# Editing a nanobody against a PIN domain nuclease

The surface covered by the binder is mostly helical, with adjoining loops and a little strand. It offers small nonpolar side chains, exposed backbone, a tryptophan and an arginine. It belongs to a PIN domain nuclease from a Pseudomonadota toxin-antitoxin system, and the binder is a 112-residue nanobody (VHH).

Target sequence: MKLLLDTHILIWWANGEDFPAAVADAIAAPDATVYVSIASLWEIVIKRSLGKLTFDLDFRELLERAGFILLPIEIRHLAVLEGLPPHHRDPFDRVLVAQALCDGLTFVSADRTMPRYGATLLPVHSS

Starting binder: EVQLVESGGGLVQAGGSLRLSCVASGIDVGLDAVAWYRQPPGNERDWVATIFYKSISYADSVKGRFTVSRDNAKNTLYLQMNSLEPEDTATYYCWDLASKIWGQGTLVTVSS

A model of the two together, with the target as the first chain:
Amino acid sequence: MKLLLDTHILIWWANGEDFPAAVADAIAAPDATVYVSIASLWEIVIKRSLGKLTFDLDFRELLERAGFILLPIEIRHLAVLEGLPPHHRDPFDRVLVAQALCDGLTFVSADRTMPRYGATLLPVHSS
Amino acid sequence: EVQLVESGGGLVQAGGSLRLSCVASGIDVGLDAVAWYRQPPGNERDWVATIFYKSISYADSVKGRFTVSRDNAKNTLYLQMNSLEPEDTATYYCWDLASKIWGQGTLVTVSS
Repeated sequence: MKLLLDTHILIWWANGEDFPAAVADAIAAPDATVYVSIASLWEIVIKRSLGKLTFDLDFRELLERAGFILLPIEIRHLAVLEGLPPHHRDPFDRVLVAQALCDGLTFVSADRTMPRYGATLLPVHSS
Repeated sequence: EVQLVESGGGLVQAGGSLRLSCVASGIDVGLDAVAWYRQPPGNERDWVATIFYKSISYADSVKGRFTVSRDNAKNTLYLQMNSLEPEDTATYYCWDLASKIWGQGTLVTVSS
């Protein structure tokens, strides 16, 4: 199963915060391929520069230690993004949804305070 | 080369405790993402817990009874299992997320 992680999962993981067992199970699944979008790293950089979070891990080391694959933004993703429904989600989440749709990735979100924040459009489970 | 070797399994009475060890080489248990899995007799492997950096997550069926810890000096992960039930009978495995390497497993049998 090919997974694309929401930015909040990366932040929670790096900060040692609890996150749903279903997410931890899906990420750890032996048949899972886990992607992290450059858009998520961009969002983290912005929040860190504004003093809104601490994220001290080297991005390359984080990806290597977890076995995550970096997903760049390509022109094909932007084509899908342009066609997404009207604006009710932030720009980073819209890019992630577009990438998930374009590349056939399962979008994974663990934000309990915002379960309907675009994440409810895609399955969150590993088989 | 990544190697994971589980040990500490055995026969234990219901309500008892066991501590499993996963001795690692080729990874760093303080930084790398490692999971515990178990395979009950005749069944699929079930996720038990994952440790990655500062984060530890548990399956609902073991939360409150099982605890993951590590000893970085020995490059070893531990699974402390308390209040064991017959349903906990399984072969327990370590799984390294990045390398996709399994250990050989250690058998835990919980008798009533």

Numbering is sequential along each chain and follows no antibody scheme. All structures and binding effects are model predictions, and experiments might show otherwise. Each round edits the binder and compares the variant with the working design, the best one so far.

## 1. L31F+F52A+S55N

In the starting binder, L31 of CDR1 rests against target R65. In CDR2, F52 lies against target W13, L62 and A66, and S55 meets W13.

There is reason to expect that L31F+F52A+S55N makes binding much weaker. The model cannot place the variant reliably. Removing the F52 ring from a nonpolar patch is a plausible cause, though the other edits may contribute.

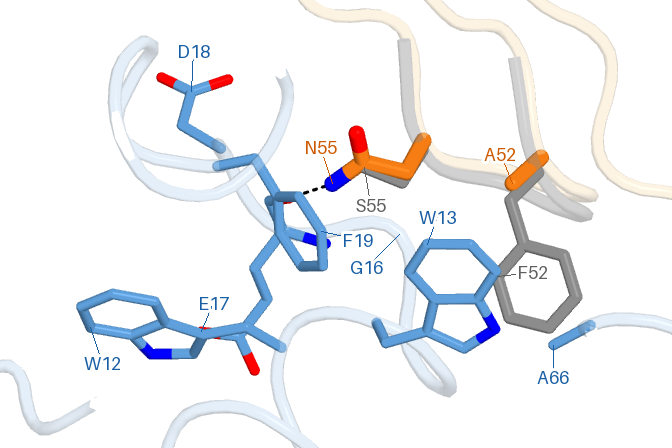
Edits S55N and F52A near target W13, G16, F19 and A66, with old side chains gray, new ones orange and target residues blue. Each close-up shows one of several predicted models, with close polar atoms joined by dashes; the text goes by what most predictions agree on, which may be fewer bonds.

## 2. S55W+W95L

Binder S55 touches target W13, while W95 in CDR3 hydrogen-bonds to the target's A28 backbone and rests on P30.

With S55W+W95L, the binder is predicted to hold the target far less firmly. No dependable complex emerges. Leucine lacks the indole NH needed for that hydrogen bond, and tryptophan may be too large for position 55.

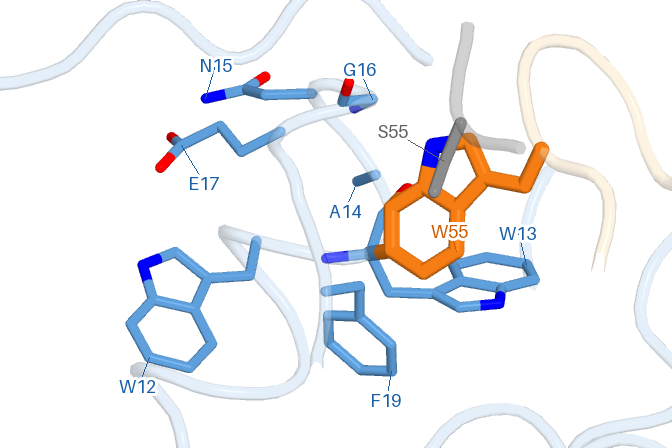
S55W beside target W13, N15, G16 and F19.

## 3. D32N+Y53R

Binder D32 forms a salt bridge with target R65, and Y53 contacts target A14 and L57.

For D32N+Y53R, predicted binding is higher, and the variant becomes the working design. N32 holds R65 through a hydrogen bond. R53 keeps the L57 contact and adds a salt bridge to target E61, and binder F52 now reaches L57 too. Arginine may suit this spot because its long stem can lie against leucine while its charged tip reaches an acid.

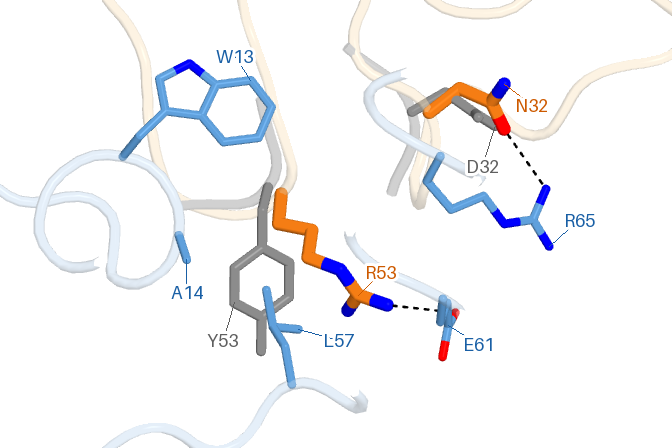
Y53R and D32N with target L57, E61 and R65.

## 4. K54Y+S55E

In the new working design, binder K54 grazes target G16 and S55 sits against it.

For the K54Y+S55E variant, we would expect weaker binding than the working design's. Y54 finds no lasting partner, and E55 lies against target N15 and G16. The pair trades a positive charge for a negative one near target E17 and D18, which may be unfavorable.

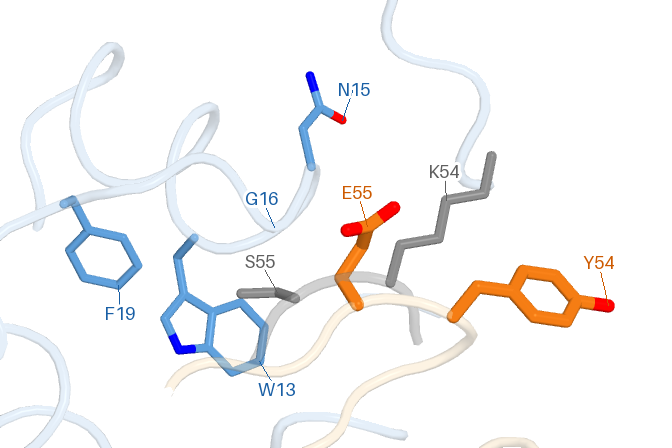
S55E and K54Y near target W13, N15 and G16.

## 5. F52W+R53M

Binder F52 contacts target W13, L57 and L62, and R53 touches L57 while pairing with E61.

Per the model, F52W+R53M probably lowers affinity. W52 keeps W13 and L62 but exchanges L57 for A66. M53 retains L57 without the salt bridge, and binder S55 loses target G16. The missing charge or a loop displaced by the larger ring could be responsible.

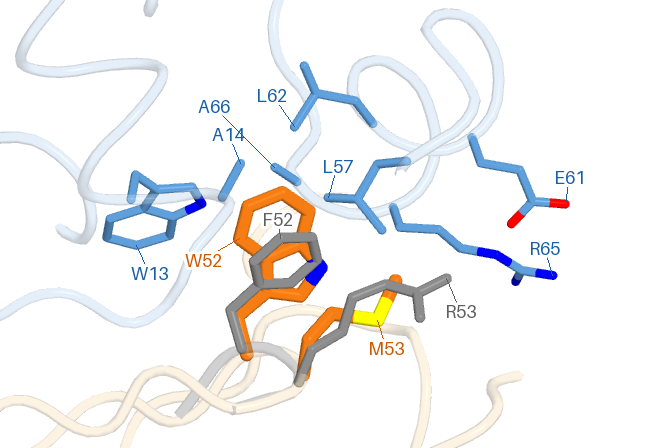
F52W and R53M among target W13, L57, E61, L62 and A66.

## 6. A33I+T50V+W95L

Binder A33 touches target W13 and makes a backbone-to-backbone hydrogen bond with R65. T50 brushes target A24 and A28, and W95 engages A28 and P30.

If we introduce A33I+T50V+W95L, the prediction is much looser binding. I33 contacts W13, R65 and A66, V50 meets W13 and F19, and L95 touches A28, but the backbone bonds at 33 and 95 disappear. Binder Y37 shifts its hydrogen bond from target A28 to A24, and K100 from target A32 to I27. The binder appears to slip, and the added nonpolar contact does not compensate.

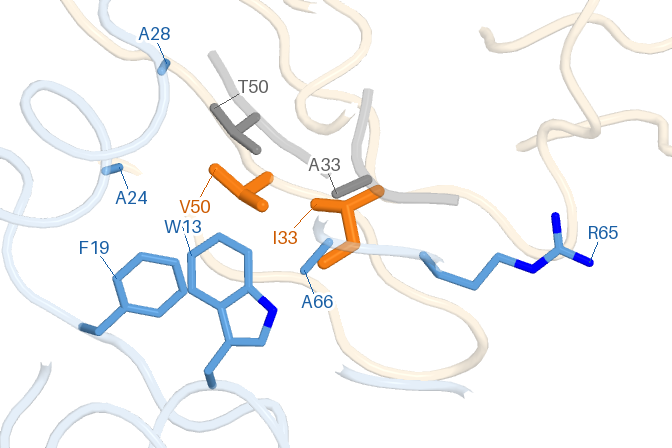
A33I and T50V with target W13, F19, R65 and A66.

## 7. A33Y+F52K

Binder A33 and F52 both touch target W13, with A33 also bonded to the R65 backbone and F52 reaching L57 and L62.

There is reason to expect that A33Y+F52K weakens binding. Y33 spreads over W13, L62, R65 and A66 but loses the backbone bond. K52 hydrogen-bonds to the W13 backbone and leaves both leucines, and binder W95 loses its bond to target A28. Bulk at 33 may prevent the backbones from approaching closely.

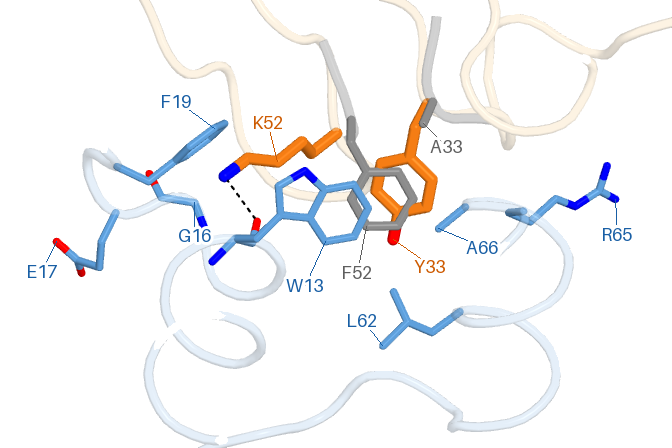
F52K and A33Y near target W13, L62, R65 and A66.

## 8. A35W+F52Y

Binder A35 makes only glancing contact with target A28, while F52 occupies the patch of W13, L57 and L62.

With A35W+F52Y, the binder is predicted to grip much less firmly. Its position on the target is unresolved. Tryptophan may not fit the space at 35, and tyrosine may bring a hydroxyl into nonpolar surroundings.

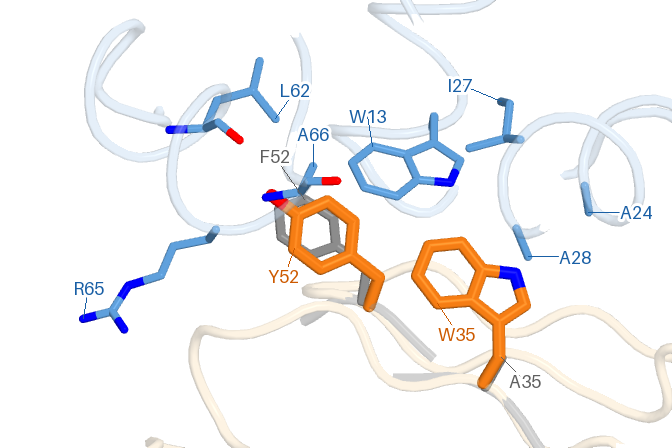
F52Y and A35W laid onto the earlier design's pose, near target W13, A28 and L62.

## 9. A33W+K100L

Binder A33 hydrogen-bonds to the target backbone at R65, and K100 in CDR3 does so at target A32.

For A33W+K100L, computed binding is far lower, with no trustworthy arrangement of the chains. Leucine has no side-chain donor to replace lysine's, and tryptophan probably crowds position 33.

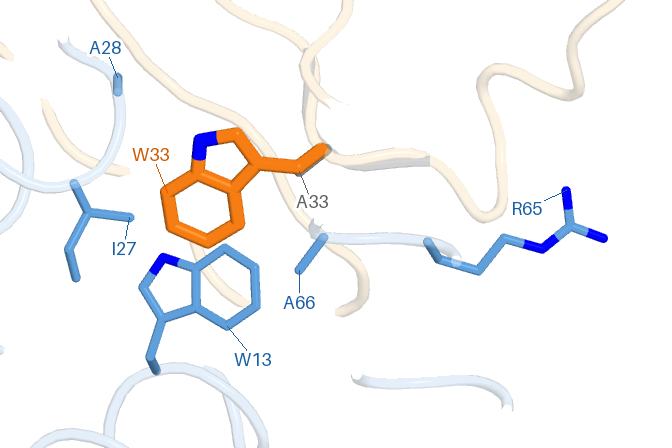
A33W laid onto the earlier design's pose, beside target W13, R65 and A66.

## 10. F52L+S55V+Y58L

Binder F52 lies against target W13, L57 and L62, S55 meets G16, and Y58 skims A21.

For the F52L+S55V+Y58L variant, we would expect much weaker binding than the working design's. The model settles on no clear binding mode. Leucine may cover the patch less fully than a ring, and valine removes a hydroxyl near exposed target backbone.

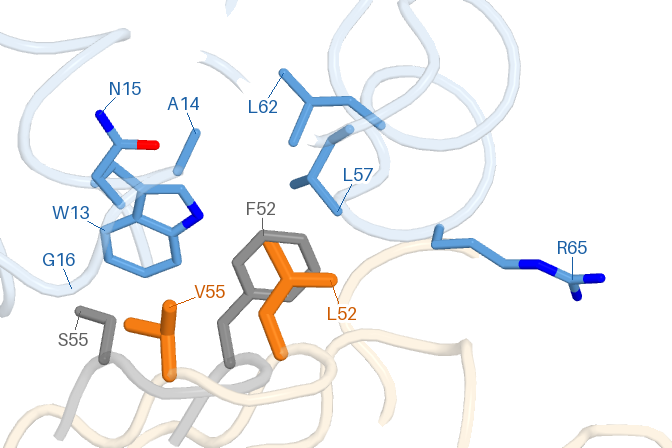
F52L and S55V near target W13, G16, L57 and L62.

## 11. N32D+V34M

Binder N32 hydrogen-bonds to target R65, and V34 has no consistent contact with the target.

Per the model, N32D+V34M probably leaves affinity about unchanged, and it is not kept. D32 restores the salt bridge, M34 stays clear of the target, and binder T50 gains a hydrogen bond to the target's A24 backbone. Either residue seems acceptable at 32, which points to Y53R as the likelier source of the predicted gain in round 3, unless V34M masks a cost.

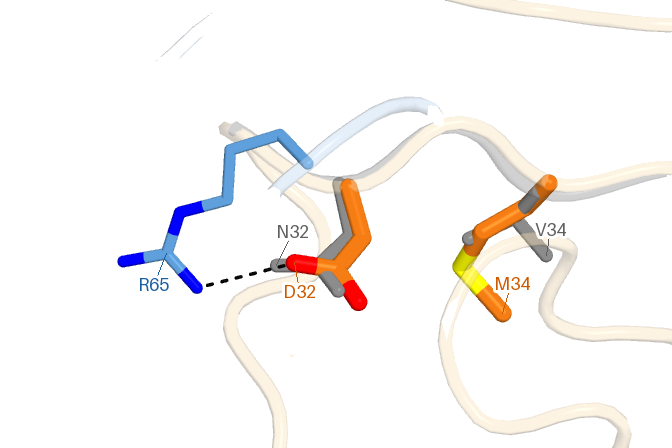
N32D and V34M, with target R65.

## 12. S55W+Y58M+K100E

Binder S55 touches target G16, Y58 grazes A21, and K100 bonds to the target's A32 backbone.

If we introduce S55W+Y58M+K100E, the model anticipates far looser binding. It yields no credible complex. Glutamate cannot donate a hydrogen bond to a backbone carbonyl, and tryptophan at 55 may again be too bulky.

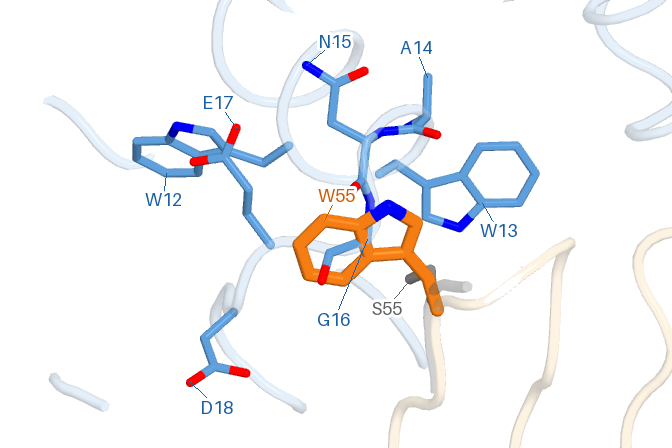
S55W laid onto the earlier design's pose, beside target W13, N15, G16 and E17.

## 13. L31I+F52L+A98L

Binder L31 leans on target R65, F52 covers W13, L57 and L62, and A98 lightly touches the target from E64 to G67.

There is reason to expect that L31I+F52L+A98L makes binding much weaker. The variant's placement is too uncertain to read contacts from. Loss of the F52 ring is again a candidate, as is crowding at 98.

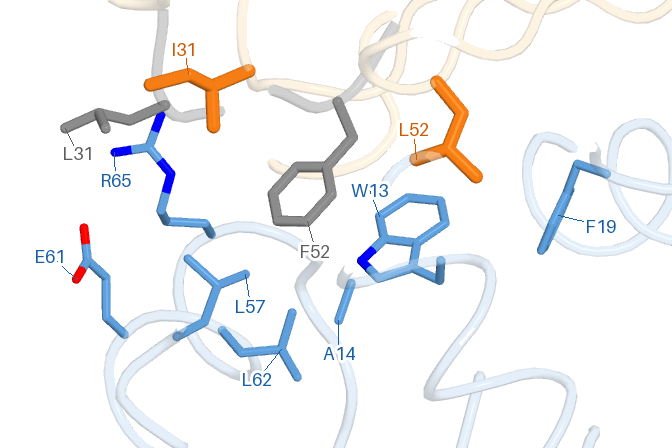
F52L and L31I near target W13, L57, L62 and R65.

## 14. L31F+R53Q+A98V

Binder L31 contacts target R65, R53 engages L57 and E61, and A98 skirts E64 to G67.

With L31F+R53Q+A98V, the binder is predicted to hold on far less firmly. F31 reaches L57 and R65, and V98 presses against R65 and A66. Q53 gives up L57 and E61 and only brushes G16. The added nonpolar contacts apparently cannot replace what arginine supplied, and may themselves strain the fit.

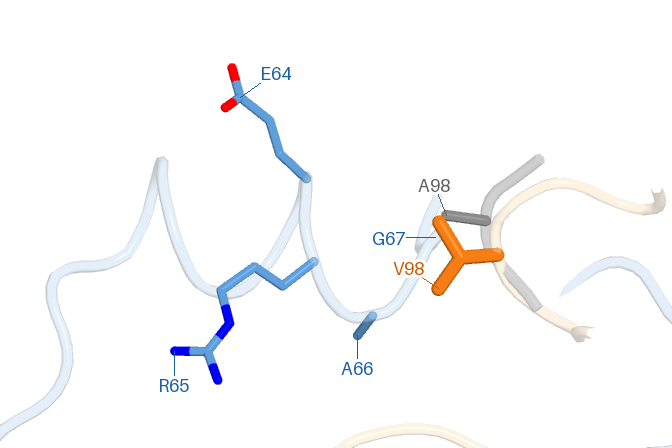
A98V beside target E64, R65, A66 and G67.

## 15. L31Q+S55T

Binder L31 rests against target R65, and S55 against G16.

For L31Q+S55T, predicted binding is higher, and both edits join the working design. Q31 keeps the R65 contact. T55 hydrogen-bonds to the backbone of target W13 and G16 and nestles against G16 and F19. Binder S57 gains a bond to the F19 backbone, and A33 touches target A66. Threonine's methyl may add contact while steadying the hydroxyl, although Q31 could share the credit.

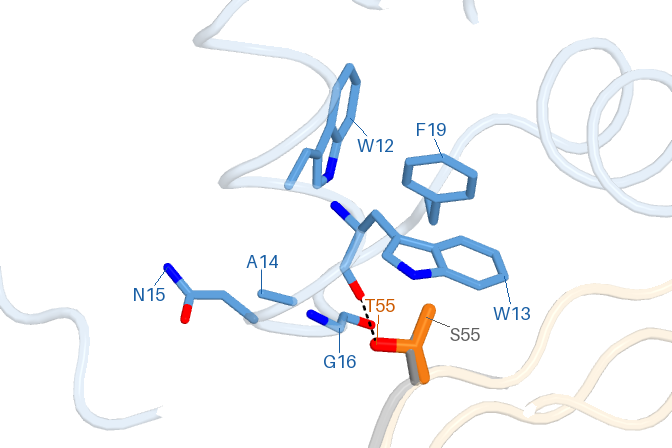
S55T with target W13, G16 and F19.

## 16. V34M+S57A+L97I

Binder V34 has no lasting target contact, S57 bonds to the target's F19 backbone, and L97 lies against target I27 and A28.

For the V34M+S57A+L97I variant, we would expect stronger binding than the working design's, and it is carried forward. M34 remains off the interface, A57 only skims F19, A21 and A24, and I97 retains A28 alone. These contacts do not explain the gain. Binder T50 now rests on target A24 and bonds to its backbone. That bond also accompanied V34M in round 11, suggesting an indirect effect, though predicted binding did not improve there.

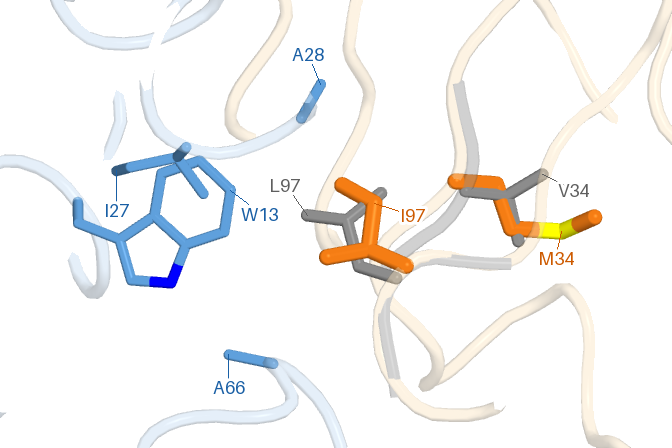
L97I and V34M with target W13, I27, A28 and A66.

## 17. R53K+Y58P

At this stage binder R53 touches target L57 without a salt bridge to E61, and Y58 grazes A21.

Per the model, R53K+Y58P probably does not alter affinity appreciably, so the working design stands. K53 keeps L57 and pairs with E61, while P58 stays at the margin near A21. Either long basic residue seems to serve at 53, and regaining the salt bridge brings no evident benefit in this pair.

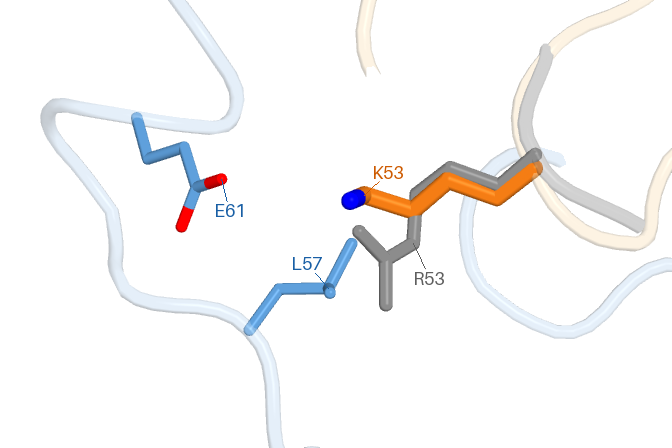
R53K with target L57 and E61.

## The final design

The best design comes from round 16 and carries L31Q+D32N+V34M+Y53R+S55T+S57A+L97I. It is predicted to bind far better than the starting nanobody, and its interface is modelled with confidence.

Final binder: EVQLVESGGGLVQAGGSLRLSCVASGIDVGQNAMAWYRQPPGNERDWVATIFRKTIAYADSVKGRFTVSRDNAKNTLYLQMNSLEPEDTATYYCWDIASKIWGQGTLVTVSS

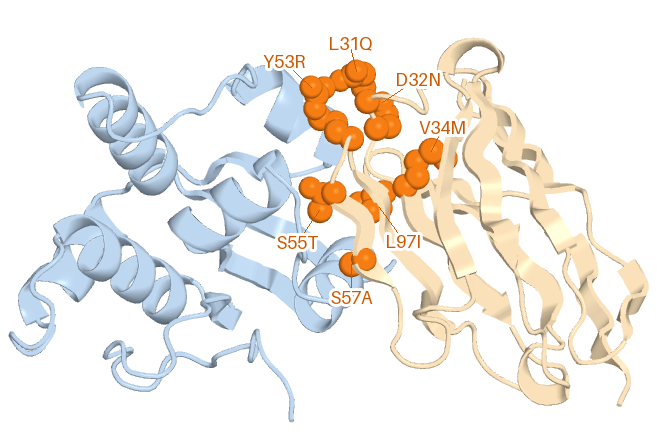
The whole final complex, with the target pale blue, the binder pale orange and side chains that differ from the start as orange spheres.

## What the predictions favor

Because edits came in groups, preferences at single positions are inferences. Around target W13, L57 and L62, the predictions favor phenylalanine at binder 52, since every variant replacing it fares worse, and a long basic side chain at 53. Threonine suits 55, where it can bond to the backbone of target W13 and G16. Against target R65, they favor glutamine at 31, asparagine or aspartate at 32, and a small alanine at 33 that lets the backbones meet.

Along the target from A21 to A32, binder Y37, T50, W95 and K100 hydrogen-bond to backbone, while W47, I97 and W102 supply nonpolar contact. The predictions favor keeping these donors and avoiding added bulk at 33, 35 and 98, as well as tryptophan or an acid at 55. Overall, this target appears to reward a close fit with intact backbone hydrogen bonds more than extra hydrophobic mass.